# Designing a Binder for an Arginine-Rich Surface

How do you hold on to a protein surface that is crowded with positive charge but also has small greasy patches between the charges? Arginines and lysines invite acidic partners. The patches between them want something oily, and only of a size that fits. A small binder has to satisfy both demands at once, with few side chains to spare.

The target here is a bacterial polymerase nucleotidyl transferase domain-containing protein, and the binder is a 68-residue minibinder made of three helices. All the structures and binding effects described below are computer predictions, and nothing has been measured in a laboratory.

Target sequence: MITTEKDTGLMKIPQGLTKAQFDDVATLLRSEAGHIGDDILVHGSRAKGNASAKSDIDFAIRVPHEKFDAMIKSRFGSPNPDSAKFRTMQHAVSTGKIQAGEAGLRAVRRELQKRLGMKADLSVIRTGGHFDQGPYIPIP

Starting binder sequence: DIFEYLKRLYEYLKELIEKEGDEDYKIIYIYAYEYLVNGNEDTLNDLKEFIRMILGDDEEILYFVENQ

Backbone model:
């Protein structure tokens, strides 16, 4: 029987993480956020390789435009036009990024931070939006 | 008084941001700052609903928000 275990040889590890840490948080992300999408990635300085010791690690779930808009509607509803909630919704739509608290993922983001011992961001980003810029490291 | 409420919230979140750097606190912090400086049309209920949306998994923050 031939195994396929060697396929991880080309996988990059985000700067500052061990493979064990990366595998651990990848499992957490698939389990807790995989229902949002399976295109989960690291971006930002730890994906680029130019992070400092104090840099956060930036995780994102990248989704197509239609799924992004559906999450905006589901999470924000129809807020009062002059409210902070409305302005935050408009900002998320404009930038193509839904932050963890906005997406209902704050507990997941805090668990990532606890496990990695560093500041972590987690967001839902729209394919083709402002935050959909490489380089990326996909989670396993 | 909504102004005094926001002032206490602003100071509390500022401390948490400096200690933890949590991006979700920054959303509320920036809002509180804009209100204190420029005013806006939000009611206290709109503000509380927004905080519950963003920070609703944190019982300590919600307790602070509901009891100020």
């Amino acid at each position: 029987m031939i195994t396929t275990e060697k396929d991880t040889g080309l996988m990059k590890i985000p700067q500052g993480l061990t493979k064990a840490q990366f595998d651990d948080v990848a499992t957490l992300l698939r389990s807790e956020a995989g229902h949002i999408g399976d295109d989960i990635l690291v971006h930002g300085s730890r994906a680029k390789g130019n992070a400092s010791a104090k840099s956060d690690i930036d995780f994102a779930i990248r989704v197509p435009h239609e799924k992004f808009d559906a999450m905006i509607k589901s999470r924000f509803g129809s807020p009062n036009p002059d409210s902070a909630k409305f302005r935050t919704m408009q900002h998320a739509v404009s930038t193509g990024k839904i932050q963890a608290g906005e997406a209902g993922l704050r507990a997941v983001r805090r668990e990532l931070q606890k496990r990695l011992g560093m500041k972590a961001d987690l967001s839902v980003i729209r394919t083709g939006g402002h935050f959909d810029q490489g380089p990326y490291i996909p989670i396993p | 008084d909504i102004f005094e409420y926001l002032k206490r919230l602003y100071e509390y979140l500022k401390e948490l941001i400096e200690k933890e750097g949590d991006e979700d606190y920054k959303i509320i912090y920036i809002y509180a700052y804009e209100y204190l400086v420029n005013g806006n049309e939000d009611t206290l209920n709109d503000l509380k609903e927004f905080i519950r949306m963003i920070l609703g998994d944190d019982e300590e923050i919600l307790y602070f928000v509901e009891n100020q």

In the starting model, the binder's acidic residues, among them Asp22, Asp24, Asp57 and Asp58, form salt bridges with a target cluster of Arg106, Arg109 and Arg110. Helix 3 of the binder supplies most of the greasy contact, through Phe50, Met53, Ile54 and Leu55. Each mutant below is compared with the best design so far, and its mutations are kept only if it is predicted to do better.

## Tyr31Phe with Phe50Leu

With Tyr31Phe and Phe50Leu made together, does the binder become less sticky toward the target? No, it is predicted to become stickier, and both mutations are carried forward.

Residue 31 sits on helix 2, where Tyr31 packs against the target's Ala84. Phe31 keeps that contact and adds Arg87. Residue 50, on helix 3, packs against Ala84, Lys85 and Thr88 both before and after the change. Losing a polar hydroxyl at 31 may suit this greasy contact, but the two mutations came together, so neither can take the credit yet.

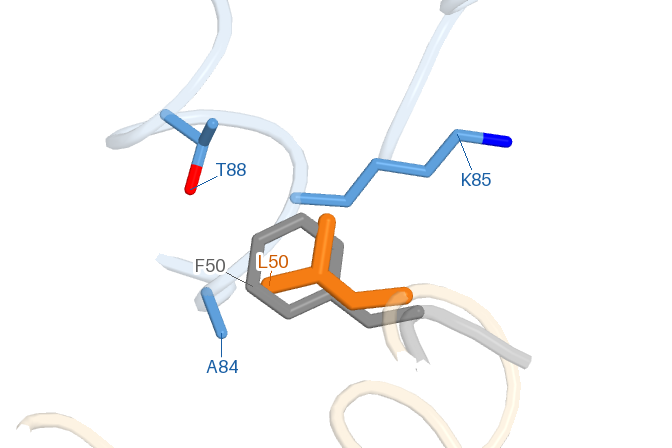
Close-up of Phe50Leu beside target residues Ala84, Lys85 and Thr88, with the old side chain in gray, the new one in orange and the target's residues in blue. In every panel, a dashed line is a polar contact in that particular model; a bond that most other predictions lack is treated as absent in the text.

## Glu49Phe

Is the effect of Glu49Phe on affinity positive, negative or null? Negative, and by a large margin in the prediction, so Glu49 stays.

Glu49, on helix 3, packs against the target's Lys85 and forms a salt bridge with it. With Phe49, the modelled complex no longer settles into a placement that can be trusted, so no new contacts can be read from it. A likely reason is that phenylalanine has no charge to offer a lysine.

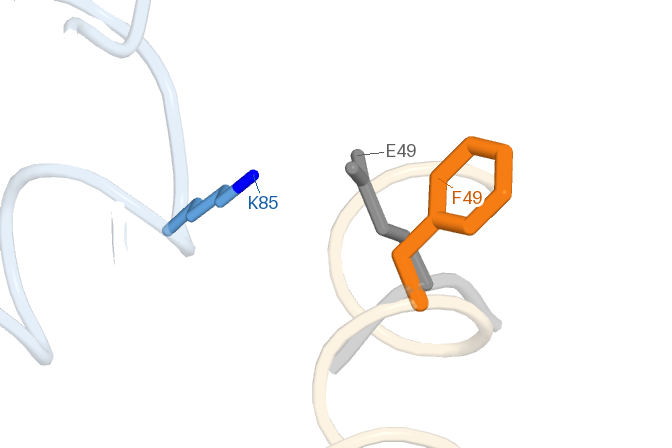
Close-up of Glu49Phe near the target's Lys85.

## Tyr35Arg

What does Tyr35Arg do to binding? It is predicted to weaken it, and the best design so far keeps Tyr35.

Tyr35 lies on helix 2, where its side chain hydrogen-bonds to the backbone of the target's Ala84. Arg35 loses that bond and only brushes Ala84. Arginine also brings a positive charge to a surface already rich in them, which probably doesn't help.

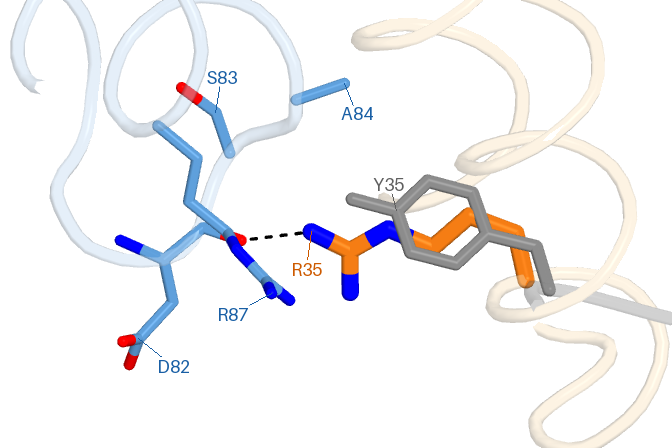
Close-up of Tyr35Arg near target residues Asp82, Ser83, Ala84 and Arg87.

## Ile54Trp

With Ile54Trp, does the binder become less sticky toward the target? Yes, much less sticky by prediction, and Ile54 is retained.

Ile54 is a helix 3 residue that packs against the target's Gly101 and Glu102. With Trp54, the model can't place the binder with any confidence. Tryptophan is far bulkier than isoleucine, so there may simply be no room for it here.

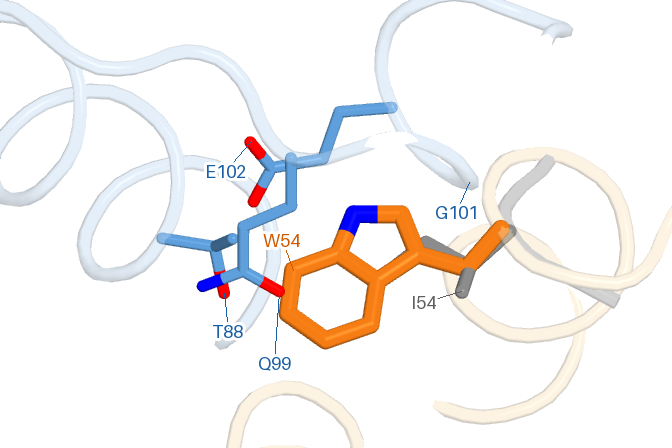
Close-up of Ile54Trp near target residues Thr88, Gln99, Gly101 and Glu102.

## Asp24Tyr

Is the effect of Asp24Tyr on affinity positive, negative or null? It is predicted to be strongly negative, so this mutation is dropped.

Asp24, at the start of helix 2, does several jobs. It forms salt bridges with the target's Arg106 and Arg109, packs against Arg106, and hydrogen-bonds through its side chain to the backbone of Gly101. Tyr24 keeps the bond to Gly101, adds one to the backbone of Ala100, and packs against Gly101. What it lacks is a negative charge, and the extra hydrogen bond doesn't appear to make up for the lost salt bridges.

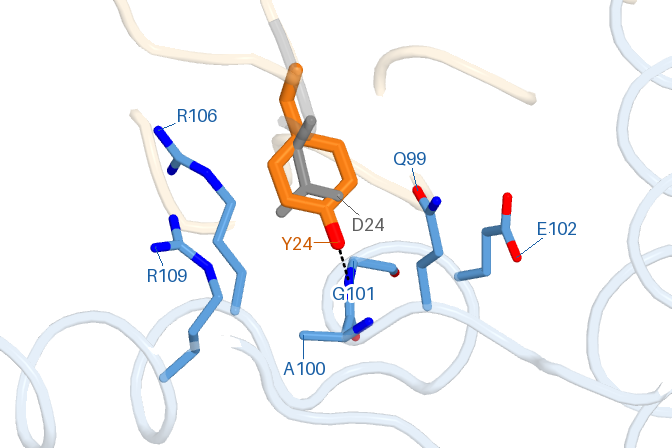
Close-up of Asp24Tyr near target residues Gln99, Ala100, Gly101, Glu102, Arg106 and Arg109.

## Asp24Ser

What does a much smaller replacement, Asp24Ser, do to binding? It weakens it too, according to the prediction, though less severely than tyrosine did. Asp24 remains.

Ser24 loses the salt bridges to Arg106 and Arg109 as well as the bond to Gly101, and is left just grazing the target's Gln99. Serine is polar but uncharged. Since a large and a small neutral residue are both predicted to do worse, the missing negative charge is the likeliest common cause.

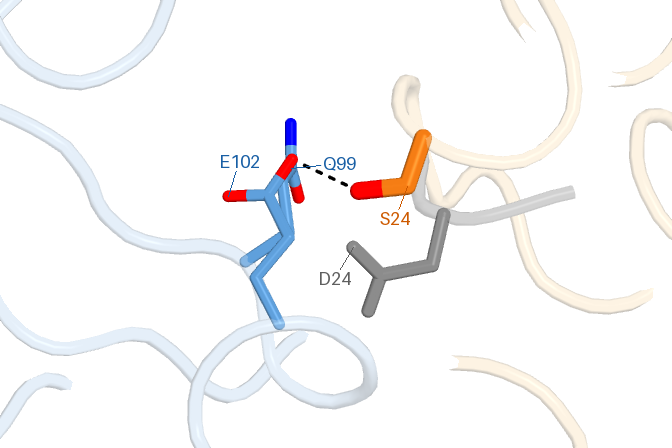
Close-up of Asp24Ser, with the old binder laid onto the new pose, near target residues Gln99 and Glu102.

## Met53Glu with Ile54Leu

With Met53Glu and Ile54Leu together, does the binder become less sticky toward the target? Yes, the prediction is for a large loss, and neither mutation is kept.

Both residues are on helix 3. Met53 packs against the target's Arg75, Phe76 and Glu102, and its backbone hydrogen-bonds to Arg75. Ile54 covers Gly101 and Glu102. In the double mutant, neither new side chain has a position the model is sure of. Putting a charged glutamate near Phe76 and the like-charged Glu102 looks unfavorable, but this mutant can't separate its effect from that of Ile54Leu.

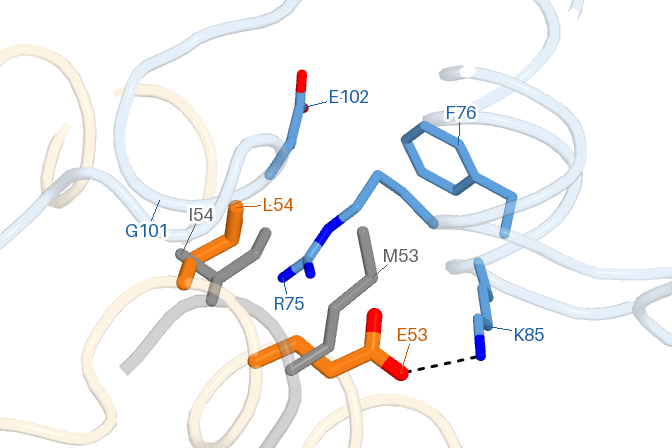
Close-up of Met53Glu and Ile54Leu near target residues Arg75, Phe76, Lys85, Gly101 and Glu102.

## Phe31Tyr

Is the effect of Phe31Tyr on affinity positive, negative or null? Negative, says the prediction, so Phe31 stays.

This mutation restores the original residue at 31 while leaving Leu50 in place. Tyr31 still packs against the target's Ala84 and Arg87, while Leu50 loses its contact with Thr88. The only difference between the two side chains is a hydroxyl, which probably gains nothing in this greasy spot. The result also helps with the earlier pair: alongside Leu50, phenylalanine is predicted to be the better choice at 31.

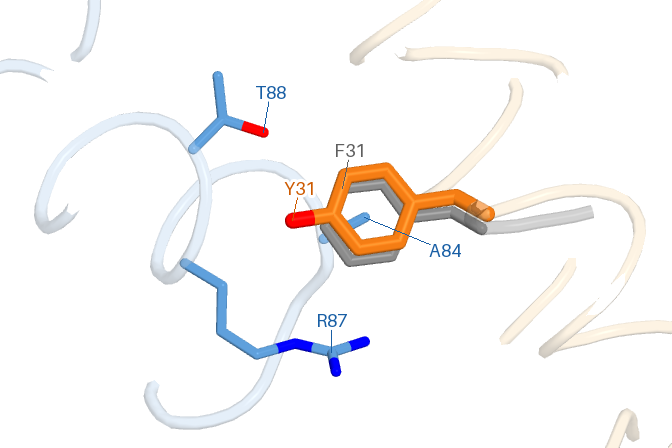
Close-up of Phe31Tyr near target residues Ala84, Arg87 and Thr88.

## Glu23Gln

What does Glu23Gln do to binding? Nothing notable; predicted binding holds steady, and the best design so far is unchanged.

Glu23, on helix 2 beside Asp24, only skims the target's Gln99 in the current model. Gln23 touches Asp121 just as lightly, and Met53 picks up packing on Lys85. Glutamine is close to glutamate in size but has no charge. With so little contact at stake, a neutral outcome is unsurprising.

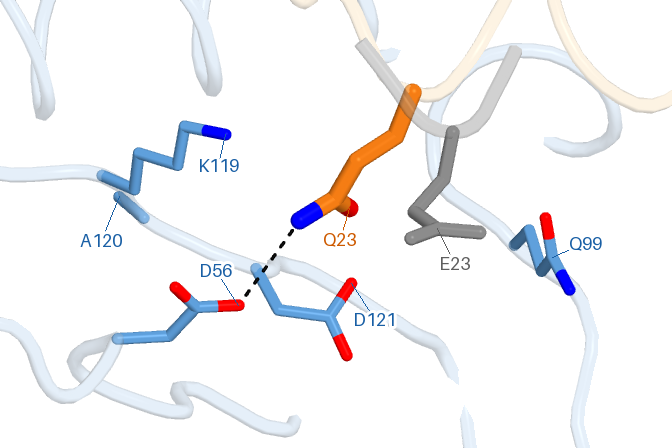
Close-up of Glu23Gln near target residues Asp56, Gln99, Lys119, Ala120 and Asp121.

## Leu50Gln

With Leu50Gln, does the binder become less sticky toward the target? Yes, far less sticky in the prediction, and Leu50 is kept.

Leu50 packs against the target's Ala84, Lys85 and Thr88 from helix 3. With Gln50, the model finds no dependable arrangement of the two proteins. Glutamine is similar in size to leucine but polar, so the likely problem is the loss of a greasy side chain where one is needed.

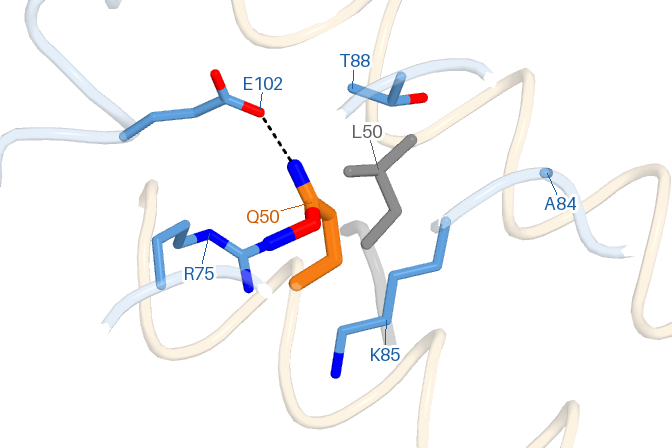
Close-up of Leu50Gln near target residues Arg75, Ala84, Lys85, Thr88 and Glu102.

## Glu49Asn

Is the effect of Glu49Asn on affinity positive, negative or null? The predicted effect is negative, so Glu49 holds its place again.

The salt bridge and packing between Glu49 and the target's Lys85 both disappear, and Asn49 makes no lasting contact of its own. Met53 does gain packing on Lys85, but that doesn't rescue the mutant. Asparagine is polar but neutral, so the result again points to a useful negative charge at 49.

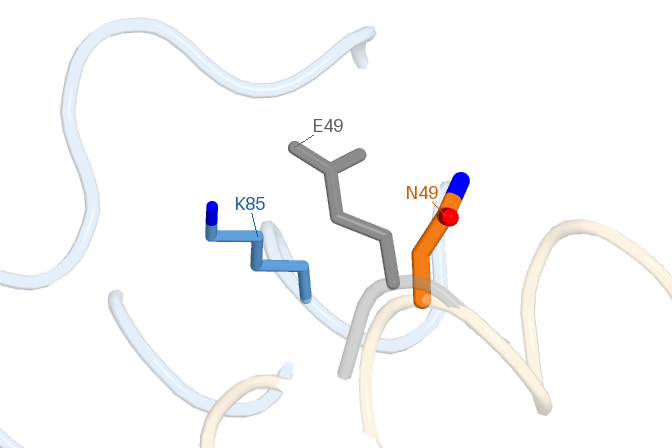
Close-up of Glu49Asn near the target's Lys85.

## Met53Phe

What does Met53Phe do to binding? It is predicted to strengthen it, and Phe53 joins the best design so far.

Met53 packs against the target's Arg75, Phe76 and Glu102, with a backbone hydrogen bond to Arg75. Phe53 gives up that bond but keeps all the packing and adds Lys85. Nearby, Asp24 gains a hydrogen bond to Gln99, and Asp46 gains packing on Ala84 and a bond to its backbone. A flat aromatic ring probably suits this patch, which includes the target's own Phe76.

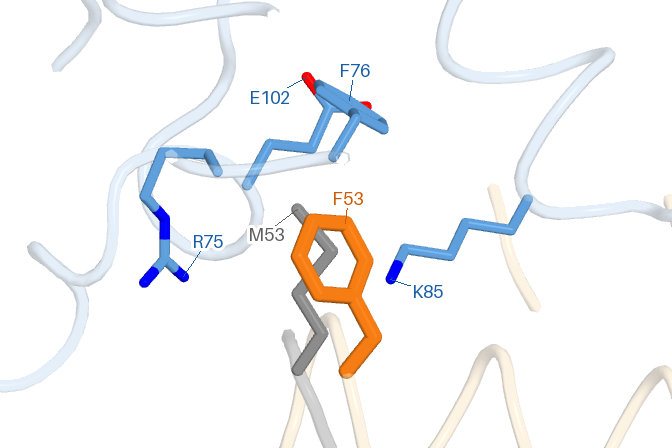
Close-up of Met53Phe near target residues Arg75, Phe76, Lys85 and Glu102.

## Tyr5Ile

With Tyr5Ile, does the binder become less sticky toward the target? No, stickier, by prediction, and Ile5 is carried forward.

Residue 5 is on helix 1 and makes no steady contact with the target as either tyrosine or isoleucine. The one listed change is a loss, of the salt bridge between Asp58 and the target's Arg106. The contacts therefore don't explain the gain. An effect within the binder itself is possible, but it isn't shown.

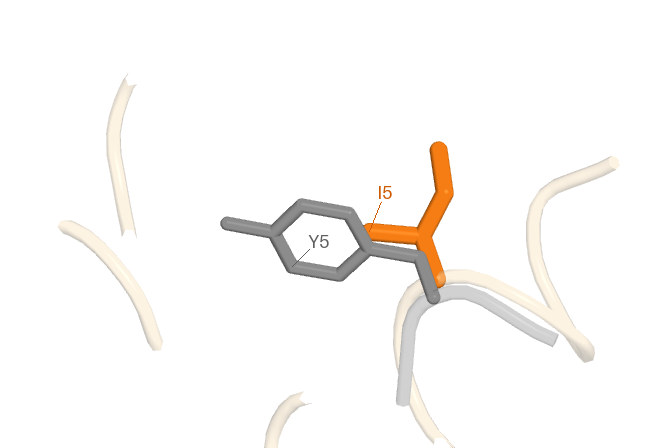
Close-up of Tyr5Ile, with no target residue near enough to be drawn.

## Ile54Met

Is the effect of Ile54Met on affinity positive, negative or null? Negative, as predicted, so Ile54 stays.

Met54 packs against the same target residues as Ile54, Gly101 and Glu102. Around it, Ile27 moves its packing from Thr88 to Gln99, and Asp58 regains its salt bridge with Arg106. None of this clearly accounts for the loss. Methionine is longer and more flexible than isoleucine, so it may fit less snugly.

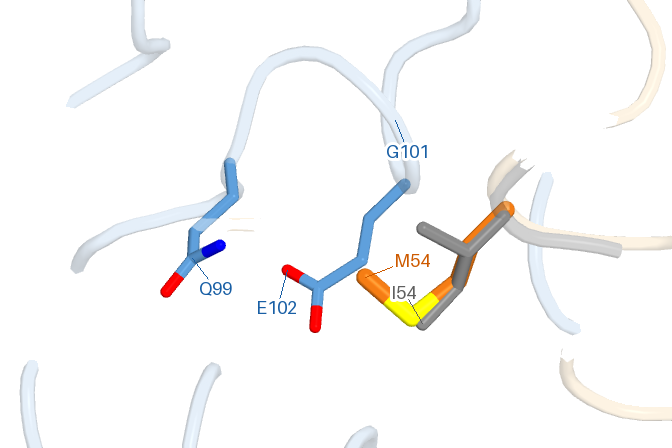
Close-up of Ile54Met near target residues Gln99, Gly101 and Glu102.

## Leu44Ala

What does Leu44Ala do to binding? It is predicted to weaken it greatly, and the mutation is left out.

Residue 44 is on helix 3 and has no steady contact with the target before or after. Yet contacts elsewhere change: Glu23 loses a backbone hydrogen bond to the target's Gln99, and Asp24 loses both its bond to Gln99 and its packing on Arg106. Alanine is much smaller than leucine, so the binder may be less well supported from within, though the contacts alone can't confirm that.

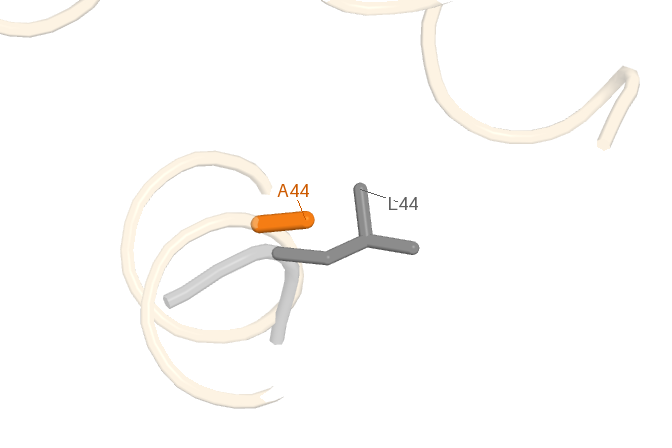
Close-up of Leu44Ala, with no target residue near enough to be drawn.

## Glu49Asp

With Glu49Asp, does the binder become less sticky toward the target? No, about equally sticky by prediction, and Glu49 remains.

In the current model, Glu49 no longer has a steady contact with the target, and neither does Asp49. Asp58 loses a salt bridge with Arg110, with no notable cost. Aspartate is shorter but keeps the negative charge, which may be why it is tolerated where phenylalanine and asparagine were not.

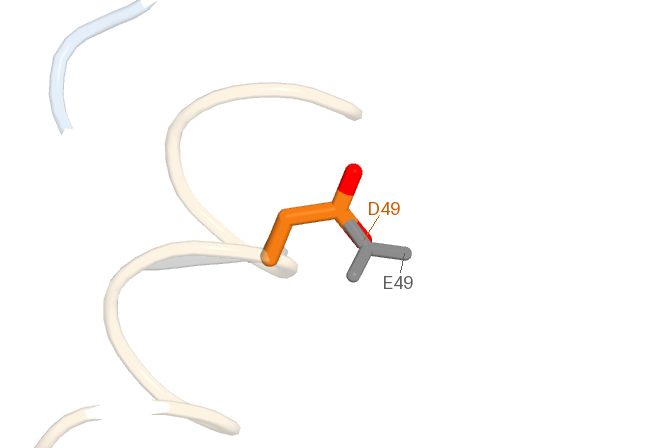
Close-up of Glu49Asp, with no target residue near enough to be drawn.

## Ile27Ala

Is the effect of Ile27Ala on affinity positive, negative or null? Positive, in the prediction, and Ala27 enters the best design so far.

Ile27, on helix 2, packs against the target's Thr88, while Ala27 merely grazes Gln99. Asp58 regains its salt bridge with Arg106, but Tyr25 loses a hydrogen bond to Arg106, Phe31 loses packing on Thr88, and Asp57 loses packing on Arg106. On balance, the contacts don't explain the improvement. The smaller side chain may relieve crowding, but that is only a guess.

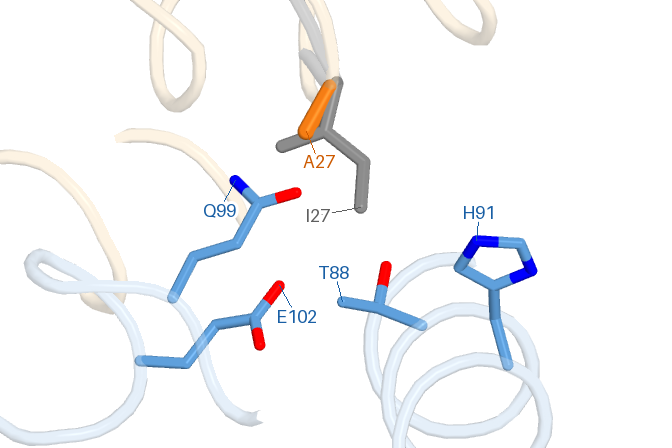
Close-up of Ile27Ala near target residues Thr88, His91, Gln99 and Glu102.

## Leu55Phe

What does Leu55Phe do to binding? The prediction is a large weakening, so Leu55 stays.

Residue 55, near the end of helix 3, packs against the target's Arg106 as either leucine or phenylalanine. The difference is that the whole binder shifts. Asp22 trades its salt bridges with Arg106 and Arg109 for one with Lys97, Glu20 picks up both arginines, and Asp24 loses its bond to Gln99. The bulkier ring may not fit without pushing the binder out of place.

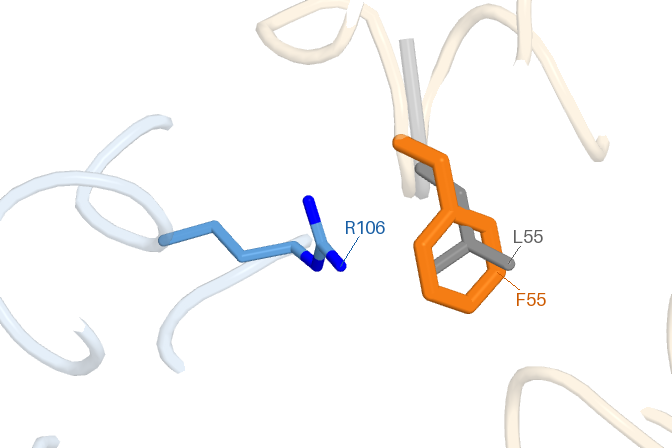
Close-up of Leu55Phe near the target's Arg106.

## The final design

The best design overall is the Ile27Ala mutant, which also carries Tyr5Ile, Tyr31Phe, Phe50Leu and Met53Phe. It is predicted to bind far better than the starting design, and its modelled interface is a confident one.

Final binder sequence: DIFEILKRLYEYLKELIEKEGDEDYKAIYIFAYEYLVNGNEDTLNDLKELIRFILGDDEEILYFVENQ

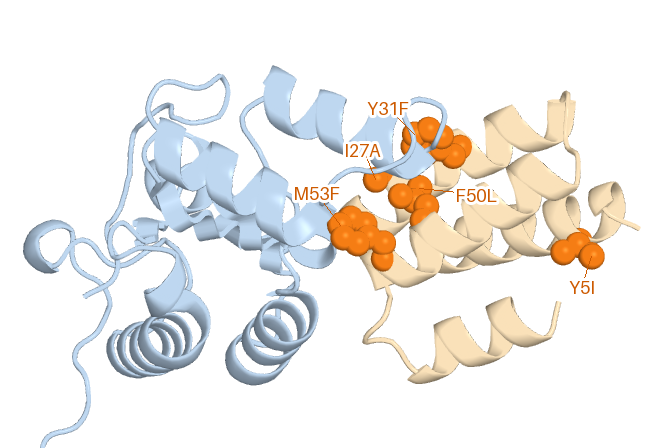
The whole final complex, with the target in pale blue, the binder in pale orange, and the side chains that differ from the start shown as orange spheres.

## What this target wants from a binder

The predictions favor a negative charge facing the target's arginines. Asp24 is the best-tested example, since neither tyrosine nor serine replaces it well. Asp22, Asp57 and Asp58 also pair with the arginine cluster in the final model, but they were never mutated, so their importance is inferred from contacts alone. At 49, an acid of either length is favored over asparagine or phenylalanine, even though its contact with Lys85 comes and goes. Glu23 appears less demanding, as glutamine does about as well.

Between the charges, the predictions favor greasy side chains of particular sizes. Position 31 prefers phenylalanine to tyrosine, and position 53 prefers phenylalanine to methionine. Position 50 needs something oily rather than glutamine, but whether leucine beats phenylalanine there is unresolved, because that change was only tested alongside another. Isoleucine is favored at 54 over tryptophan and methionine, while leucine there was tried only together with Met53Glu. At 55, leucine is favored over phenylalanine.

Some positions matter for reasons the contacts don't reveal. Leu44 seems worth keeping, and isoleucine at 5 and alanine at 27 are favored without a clear explanation. At 35, tyrosine is preferred to arginine.

What to avoid, then, is neutralizing the acids at 24 and 49, placing a polar side chain at 50, adding positive charge at 35, and forcing extra bulk into 54 or 55. Greasy contact helps on this surface, but the predictions favor it only where the size fits.